# Fitting a minibinder to a PadR family regulator

A tyrosine stood out from a helix in the middle of this site, with a glycine one turn to either side leaving open surface around its ring. It belonged to our target, a DNA-binding PadR family transcriptional regulator from Actinomycetota.

Here is the target: MSIRYGLLALLERGPMYGYQLRSAFEDSIGAAWPLNIGQVYTTLGRLVRDGLVRALPEHEAGQRPYQITEAGRRALASWFDTAVNHTDRPRDELTIKLALALATPGVDVATVVSTQRAATKRALQEFVRRKVRETSTENVSGRLVLDAMIFQTEAEIRWLDHCAESLTAPSAPTAGAEQP

And here is the starting minibinder, 93 residues long: MSRREKEALLEELFDEALEAWIRRAGSPILAGISEAFIEAVVDGVFQRAFERYLEILRESGDFDEDDDDEFDESFYEANKRRLRRALRRARDQ

The predicted pose of the binder on its target:
């Protein structure tokens, strides 16, 4: 998820300084995406440079709130109106690892697949446990994020099962038919 | 720059920013600050230090516009505690 659009969305509520933003982010998305204060300040620096937020006068203690600009509001609105582009996602580490395993002589691809599946199953179990422990009905966004993680992890398991089946499938019935 | 070198730089910048704030505030203001105000000062010190830290990284070419240079949360918490203690010491003098 893009941290910059998360911070822009929070600043629509009113001006905030870095620790307020970090707290508000964690309250909105839950613990699924922890955000440290360094990431907040680095991202705010980029947003100020790009003209999407501005720093307000510092408080007596030296804290400086940030405020979304009109350009920031337009960028945020455009981002919400634009679908995420999934056609450019072939570069995730798992896809690359499997492709390279198939292309590298001597690699036991079935073991690569089974090792990943076991790890992905453990992640699914952890996400399910977190969802069961979530008792607050007020954190709708946090629940939906956990749901997305579960769906994605289940889909990955289904894909890995398909990979395993494909690796053990019998040869096509063309064996011995080279001479038709 | 290594992660440890970046940590040391940022720690130095935290100390510099706190000392600058103390010099600007002066003894009368310091003597009266509450614990809540101490937290606010430390937050401002972090902001100032990070602003300077990012400037230095950009100037040296160590800053990747698309990567964050992330430290462990325990690093930040340890430095916050250290800065609070230093500020309280300055207040109580």
């Amino acid at each position: 998820m893009s941290i910059r659009y998360g911070l822009l969305a929070l600043l629509e509520r009113g001006p905030m300084y870095g620790y307020q933003l970090r707290s508000a982010f964690e309250d909105s998305i839950g613990a699924a995406w922890p955000l440290n204060i360094g990431q907040v300040y680095t991202t705010l620096g980029r947003l100020v440079r790009d003209g999407l937020v501005r720093a307000l006068p510092e408080h007596e203690a030296g804290q400086r709130p940030y405020q979304i600009t009109e350009a920031g509001r337009r960028a945020l609105a455009s981002w919400f109106d634009t679908a995420v582009n999934h056609t450019d996602r072939p570069r995730d580490e798992l896809t690359i690892k499997l492709a390279l395993a198939l292309a590298t002589p001597g690699v036991d691809v079935a073991t690569v697949v089974s090792t990943q599946r076991a790890a992905t199953k453990r992640a699914l179990q952890e996400f399910v446990r977190r969802k069961v422990r979530e008792t607050s009905t007020e954190n709708v966004s946090g629940r939906l994020v956990l749901d997305a993680m579960i769906f994605q992890t289940e889909a990955e398991i289904r894909w890995l099962d398909h990979c395993a089946e494909s690796l053990t499938a019998p040869s096509a019935p063309t064996a011995g038919a080279e001479q038709p | 720059m290594s992660r440890r070198e970046k940590e040391a730089l940022l720690e130095e910048l935290f100390d510099e920013a706190l000392e600058a704030w103390i010099r600007r505030a002066g003894s009368p203001i310091l003597a009266g600050i509450s614990e809540a105000f101490i937290e606010a000062v430390v937050d401002g010190v972090f902001q100032r230090a990070f602003e300077r830290y990012l400037e230095i990284l950009r100037e040296s070419g160590d800053f990747d516009e698309d990567d964050d240079d992330e430290f462990d949360e325990s690093f930040y918490e340890a430095n916050k505690r250290r800065l609070r203690r230093a500020l309280r010491r300055a207040r109580d003098q």

That tyrosine was the target's Tyr41. The binder laid its third helix across it, reached the target's loop around Ala61, and brought an acidic loop of its own up to target Arg46 and Arg49.

Every verdict on binding here came from a prediction, as did every structure, and nothing was measured. Each design was made from the best one so far, which I'll call the parent, and compared with it.

## Glu51→Asp / Tyr76→Gln

Binder Glu51 formed a salt bridge with target Arg64, while Tyr76 lay against target Asn36, Ile37 and Gly38. With both replaced, the design came out behind in the prediction. Asp51 kept the bridge, and Gln76 hydrogen-bonded to target Asn36 and the Gly38 backbone. Those bonds may not have repaid the lost ring, though the shorter acid could also have mattered.

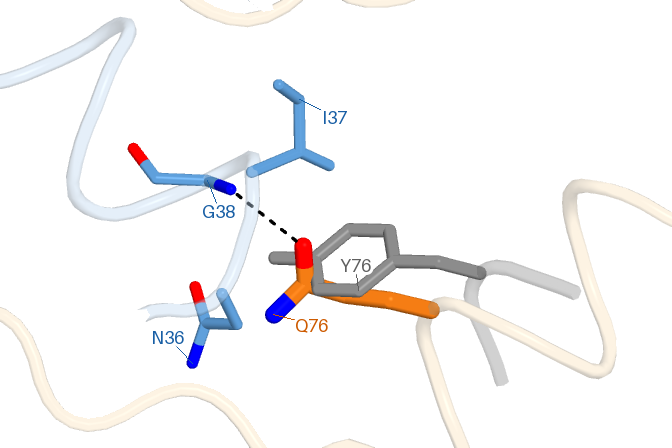
Tyr76→Gln, with the old side chain gray, the new one orange, and target Asn36, Ile37 and Gly38 blue. Dashes in these pictures mark polar contacts in a single prediction; the description keeps to bonds found in a majority of the models.

## Phe50→Trp / Phe63→Thr / Glu73→Leu

On the binder, Phe50 covered target Gly38 and Tyr41, Phe63 grazed target Thr42 and Arg46, and Glu73 paired with target Arg22. These substitutions were predicted to weaken binding. Trp50 added a hydrogen bond to target Thr42, but Thr63 made no lasting contact, and Leu73 traded the salt bridge for packing against target Asn36. Any of them could have contributed.

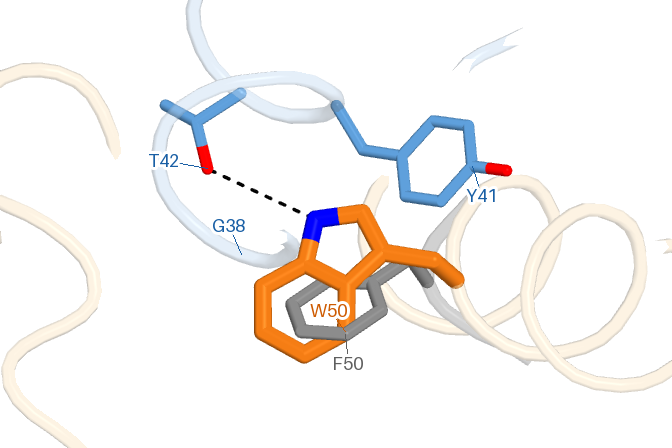
Phe50→Trp beside target Gly38, Tyr41 and Thr42.

## Glu65→Asp / Glu73→Leu

Both binder glutamates made salt bridges, Glu65 with target Arg49 and Glu73 with target Arg22. Predicted binding hardly moved, and the parent stayed. Asp65 preserved its bridge, while Leu73 only brushed target Asn36. That suggested the Arg22 pairing was dispensable, and that the previous setback came from binder position 50 or 63.

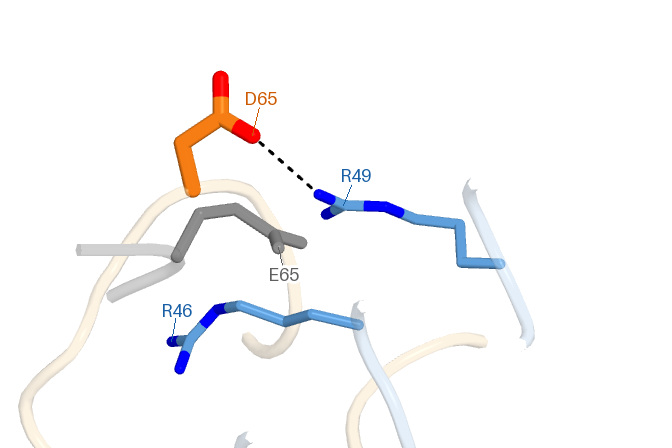
Glu65→Asp with target Arg46 and Arg49.

## Ala40→Leu / Gln47→Ser

Binder Ala40 scarcely reached target Ala61 and Gln63. Gln47 touched target Tyr41, Arg64 and Tyr66, hydrogen-bonding to the last two. This design was a better predicted binder and became the parent. Leu40 rested against target Gln63, and Ser47 against target Tyr41. Perhaps leucine filled spare room while serine eased a tight spot, but their effects weren't separated.

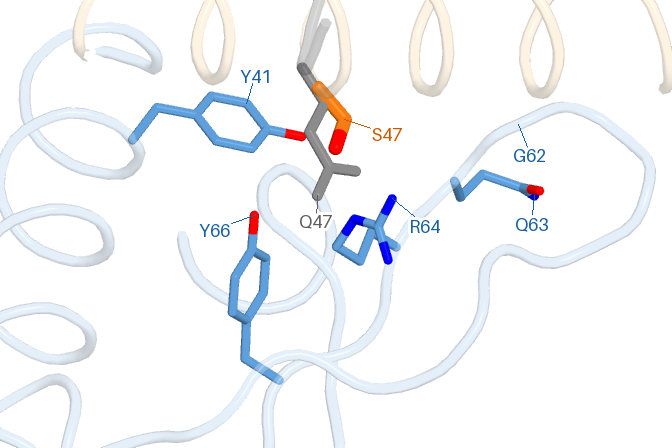
Gln47→Ser among target Tyr41, Gln63, Arg64 and Tyr66.

## Glu7→Gln / Trp21→Leu / Arg58→Glu

In the new parent, Trp21 skimmed target Glu60 and Ala61, and binder Glu7 and Arg58 had no stable partners across the interface. The combination was computed to be favorable and was carried forward. Leu21 settled onto target Ala61, while binder Arg24 gained a salt bridge to target Glu58 and a hydrogen bond to the Glu60 backbone. The smaller leucine may have let that loop approach. The other substitutions made no steady contacts, though longer-range charge effects remained possible.

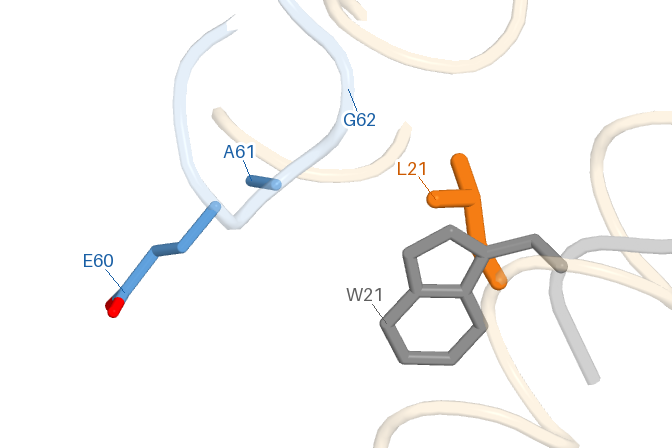
Trp21→Leu next to target Glu60, Ala61 and Gly62.

## Asp43→Val / Phe46→Trp / Glu51→Tyr

Along the binder's third helix, Asp43 touched target Tyr17 and Tyr19, Phe46 met target Tyr19 and Ile37, and Glu51 bridged to target Arg64. The prediction put this design far behind. It could not be placed reliably on the target, so crowding by the larger rings, or the loss of two acids, was only a guess at the cause.

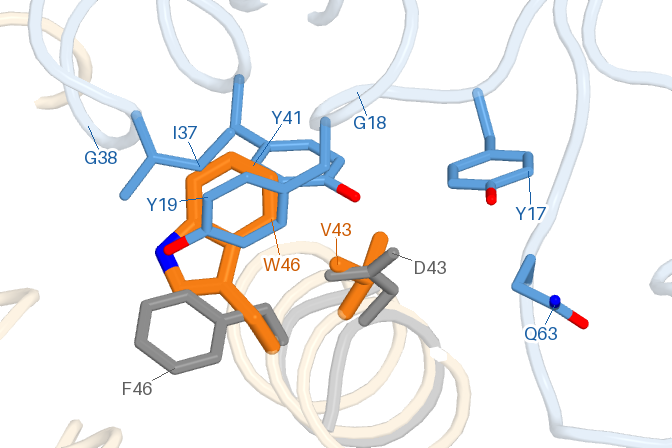
Asp43→Val / Phe46→Trp laid onto the parent's pose, near target Tyr17, Tyr19, Ile37 and Tyr41.

## Asp64→Pro

Asp64, in the binder's acidic loop, made only glancing contact with target Arg46. Proline here was predicted to strengthen binding, and it joined the parent. Pro64 sat against target Thr42, and its backbone hydrogen-bonded to Arg46. Nearby, binder Asp67 reached target Ile3 and moved its backbone bond from target Arg46 to Gln39. Because proline restricts the backbone, it plausibly held the loop in a shape that suited this surface.

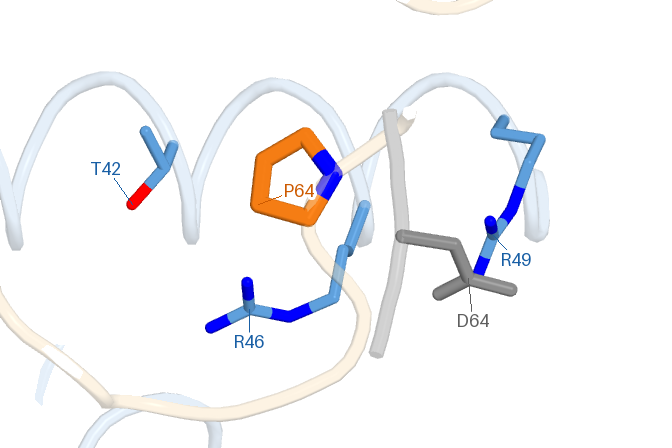
Asp64→Pro alongside target Thr42, Arg46 and Arg49.

## Phe46→Glu

The ring of binder Phe46 leaned on target Tyr19 and Ile37. Glutamate in its place gave a far poorer predicted binder. Glu46 merely grazed target Tyr41, and binder Leu21 and Arg24 lost their hold on the target's loop. With just one substitution, we can locate the cost: a charged side chain probably could not stand in for a ring on this nonpolar patch.

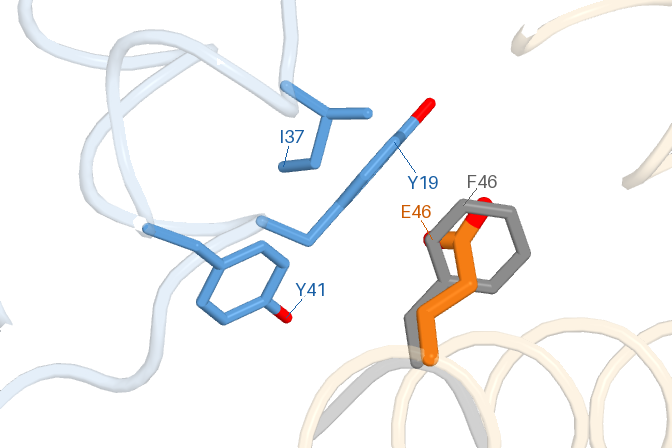
Phe46→Glu facing target Tyr19, Ile37 and Tyr41.

## Asp67→Glu

Binder Asp67 touched target Ile3, bonded through its backbone to target Gln39, and paired with target Arg46. Lengthening it left the prediction essentially level, so aspartate stayed. Glu67 gave up the salt bridge but hydrogen-bonded to the backbone of target Ile3 and Arg4, apparently an even trade.

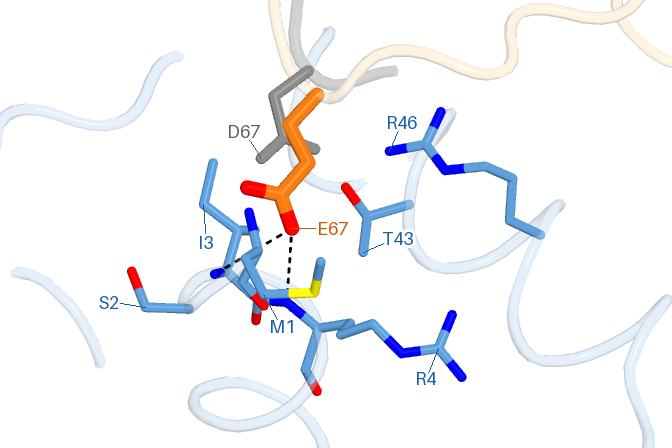
Asp67→Glu near target Ile3, Arg4 and Arg46.

## Leu21→Val / Phe50→Tyr / Asp72→Ser

In the parent, Leu21 contacted target Ala61, Phe50 lay over target Gly38 and Tyr41, and Asp72 brushed target Asn36. Together, the substitutions were computed to be strongly unfavorable. Tyr50 kept the ring's partners, but Val21 and Ser72 had no steady ones, and binder Arg24 let go of the target's loop. Valine may have been too short, or the new hydroxyl awkward to bury.

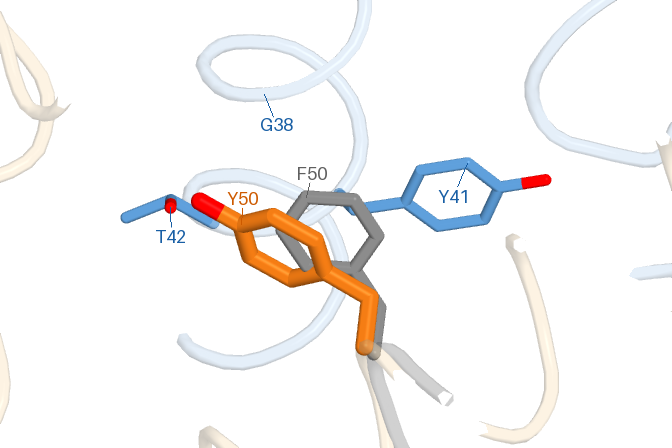
Phe50→Tyr with target Gly38, Tyr41 and Thr42.

## Arg48→Glu / Phe50→Trp / Glu51→Gln

Binder Arg48 and Glu51 paired with target Glu58 and Arg64 respectively, and between them Phe50 covered target Gly38 and Tyr41. This design was expected to be a much weaker binder. Trp50 retained the packing, but Glu48 now faced a like charge and Gln51 hardly reached Arg64. Spoiling both charge pairs was a likely cause, though the bulkier ring may have added to it.

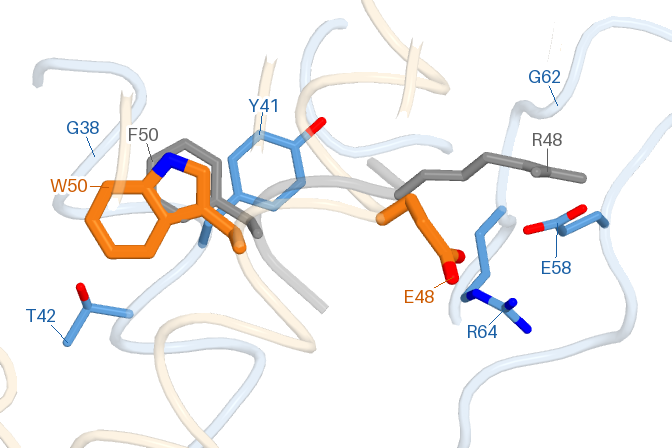
Arg48→Glu / Phe50→Trp amid target Gly38, Tyr41, Glu58 and Arg64.

## Phe37→Leu / Ser47→Asn / Phe50→Leu

Binder Phe37 rested on target Ala61, and Phe50 on target Gly38 and Tyr41. Ser47 touched target Tyr41 and Gln63 and bonded to the Arg64 backbone. Replacing all three was predicted to weaken binding sharply. Leu37 lost contact, Asn47 bonded to Tyr41 instead, and Leu50 exchanged target Gly38 for Ile37. Glycine leaves room for a flat ring, which leucine perhaps could not mimic, but the target's loop lost contacts too.

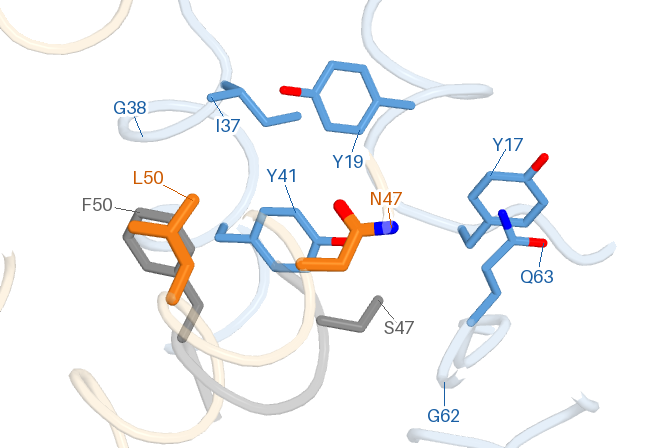
Ser47→Asn / Phe50→Leu by target Ile37, Gly38, Tyr41 and Gln63.

## Glu51→Trp / Pro64→Asp / Lys80→Val

On the binder, Glu51 bridged to target Arg64, Pro64 engaged target Thr42 and Arg46, and Lys80 lay along target Tyr19. The design fell far behind in the prediction. Trp51 found target Gly45, Val48 and Tyr66, but the binder shifted, and the salt bridge disappeared along with the packing at positions 64 and 80. The new contacts seemingly could not cover those losses.

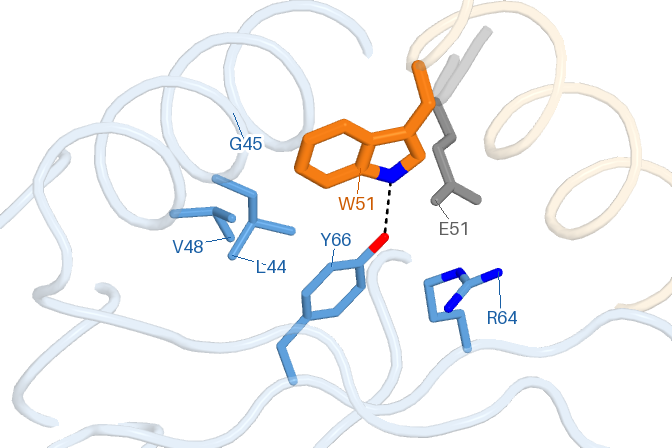
Glu51→Trp among target Gly45, Val48, Arg64 and Tyr66.

## Phe46→Met / Leu54→His

Binder Phe46 sat against target Tyr19 and Ile37, and Leu54 against target Thr42. A much poorer predicted binder resulted. Met46 only skimmed Ile37, and His54 turned to target Tyr41. Nonpolar character alone may not have been enough at position 46, although histidine could have shared the blame.

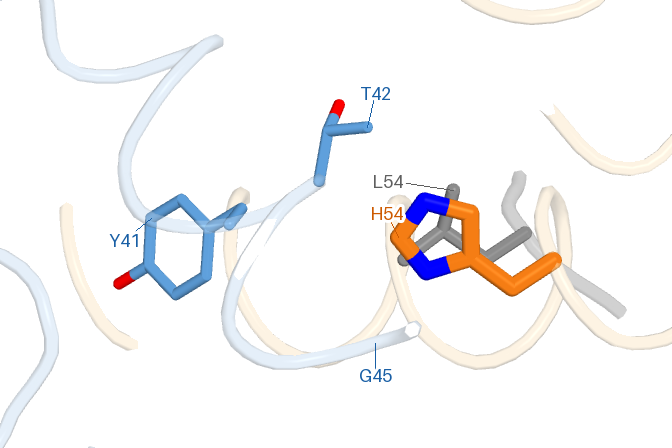
Leu54→His beside target Tyr41, Thr42 and Gly45.

## Ser47→Gln / Phe63→Tyr

Binder Ser47 nestled by target Tyr41, Gln63 and Arg64, while Phe63 by now lay across target Gly45, Arg46 and Arg49. This pair of substitutions was computed to be unfavorable. Tyr63 hydrogen-bonded to the backbone of target Thr42, and Gln47 kept the bond to Arg64, yet binder Leu21 and Arg24 lost their contacts. That fitted a preference for a small residue at position 47, without proving it.

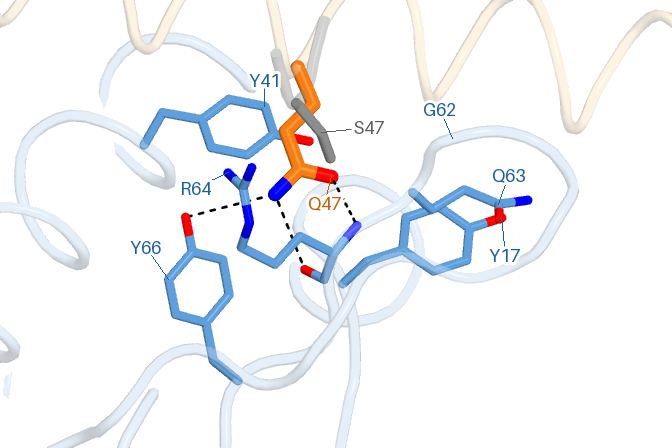
Ser47→Gln with target Tyr41, Gln63, Arg64 and Tyr66.

## Asp69→Glu

In the binder's loop, Asp69 touched target Gln39. Glutamate made no appreciable difference to predicted binding and wasn't kept. It held that contact and added a hydrogen bond to target Asn36, which perhaps gained little over bonding to water.

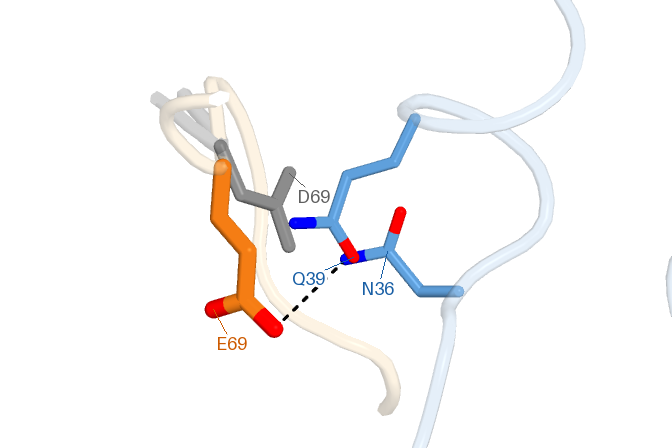
Asp69→Glu next to target Asn36 and Gln39.

## Leu21→Trp / Phe37→Arg / Tyr76→Lys

Binder Leu21 and Phe37 shared target Ala61, and Tyr76 spanned target Asn36 through Gly38. Binding was predicted to weaken greatly, and no dependable arrangement of the complex emerged. That left no contacts to explain the result, though swapping two rings for positive charges plausibly suited this arginine-rich site poorly.

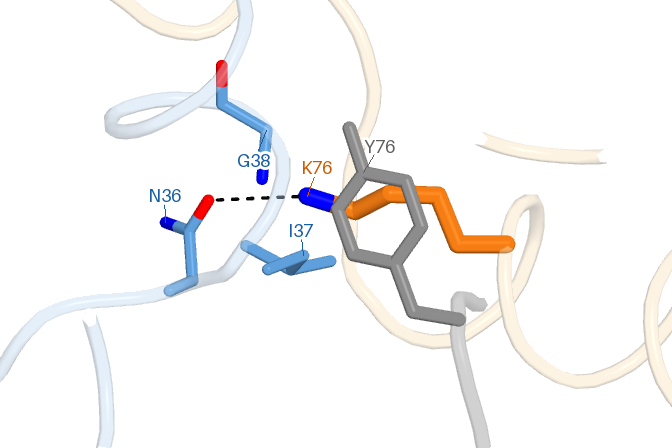
Tyr76→Lys with target Asn36, Ile37 and Gly38.

## Phe46→Gln / Asp66→Tyr

Binder Phe46 covered target Tyr19 and Ile37, while the backbone of Asp66 bonded to target Arg46. The design was expected to be a far weaker binder. Gln46 turned to target Tyr41, and Tyr66 spread over target Arg4, Thr43, Arg46 and Leu47, hydrogen-bonding to Asp50. Even that broad footprint apparently failed to make up for the missing phenylalanine.

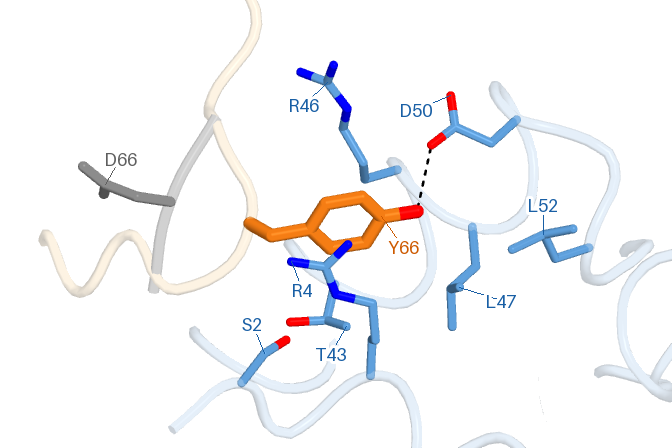
Asp66→Tyr among target Arg4, Thr43, Arg46, Leu47 and Asp50.

## What this target asked of a binder

The best design combined Glu7→Gln / Trp21→Leu / Ala40→Leu / Gln47→Ser / Arg58→Glu / Asp64→Pro, and it came out far ahead of the start in the prediction.

Here is its sequence: MSRREKQALLEELFDEALEALIRRAGSPILAGISEAFIELVVDGVFSRAFERYLEILEESGDFPEDDDDEFDESFYEANKRRLRRALRRARDQ

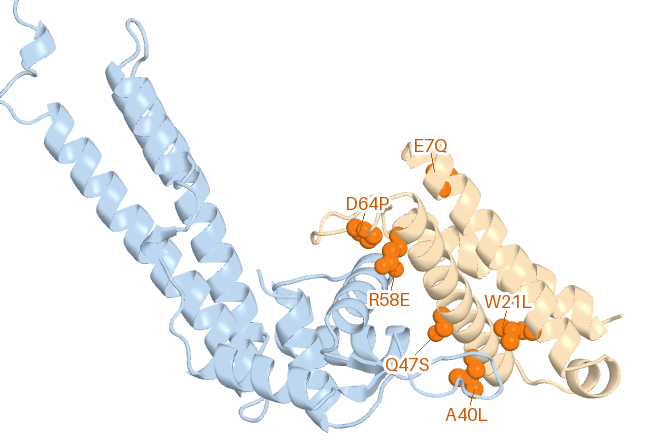
The whole final complex, with the target pale blue, the binder pale orange, and side chains that differ from the start as orange spheres.

At the center, the predictions favored keeping the binder's aromatic rings: Phe46 on target Tyr19 and Ile37, Phe50 on target Gly38 and Tyr41, and Tyr76 over target Asn36 through Gly38. The evidence was firmest for Phe46, the only one changed alone.

Toward the target's loop, they favored nonpolar Leu21 and Phe37 against target Ala61, and a small Ser47, which arrived together with Leu40. Complementary charges surrounded these, with binder Arg24 and Arg48 facing target Glu58, and binder Glu51 facing target Arg64. In the binder's acidic loop they favored proline at 64, and tolerated either acid at 65, 67 and 69.

The predictions argued against a charged residue at binder position 46, and against combinations that removed or enlarged the central rings or broke the charge pairs at the target's loop. Many poorer designs made new contacts while losing those of binder Leu21 and Arg24, so what the predictions favored was a binder that held the target's helix and its neighboring loop at the same time.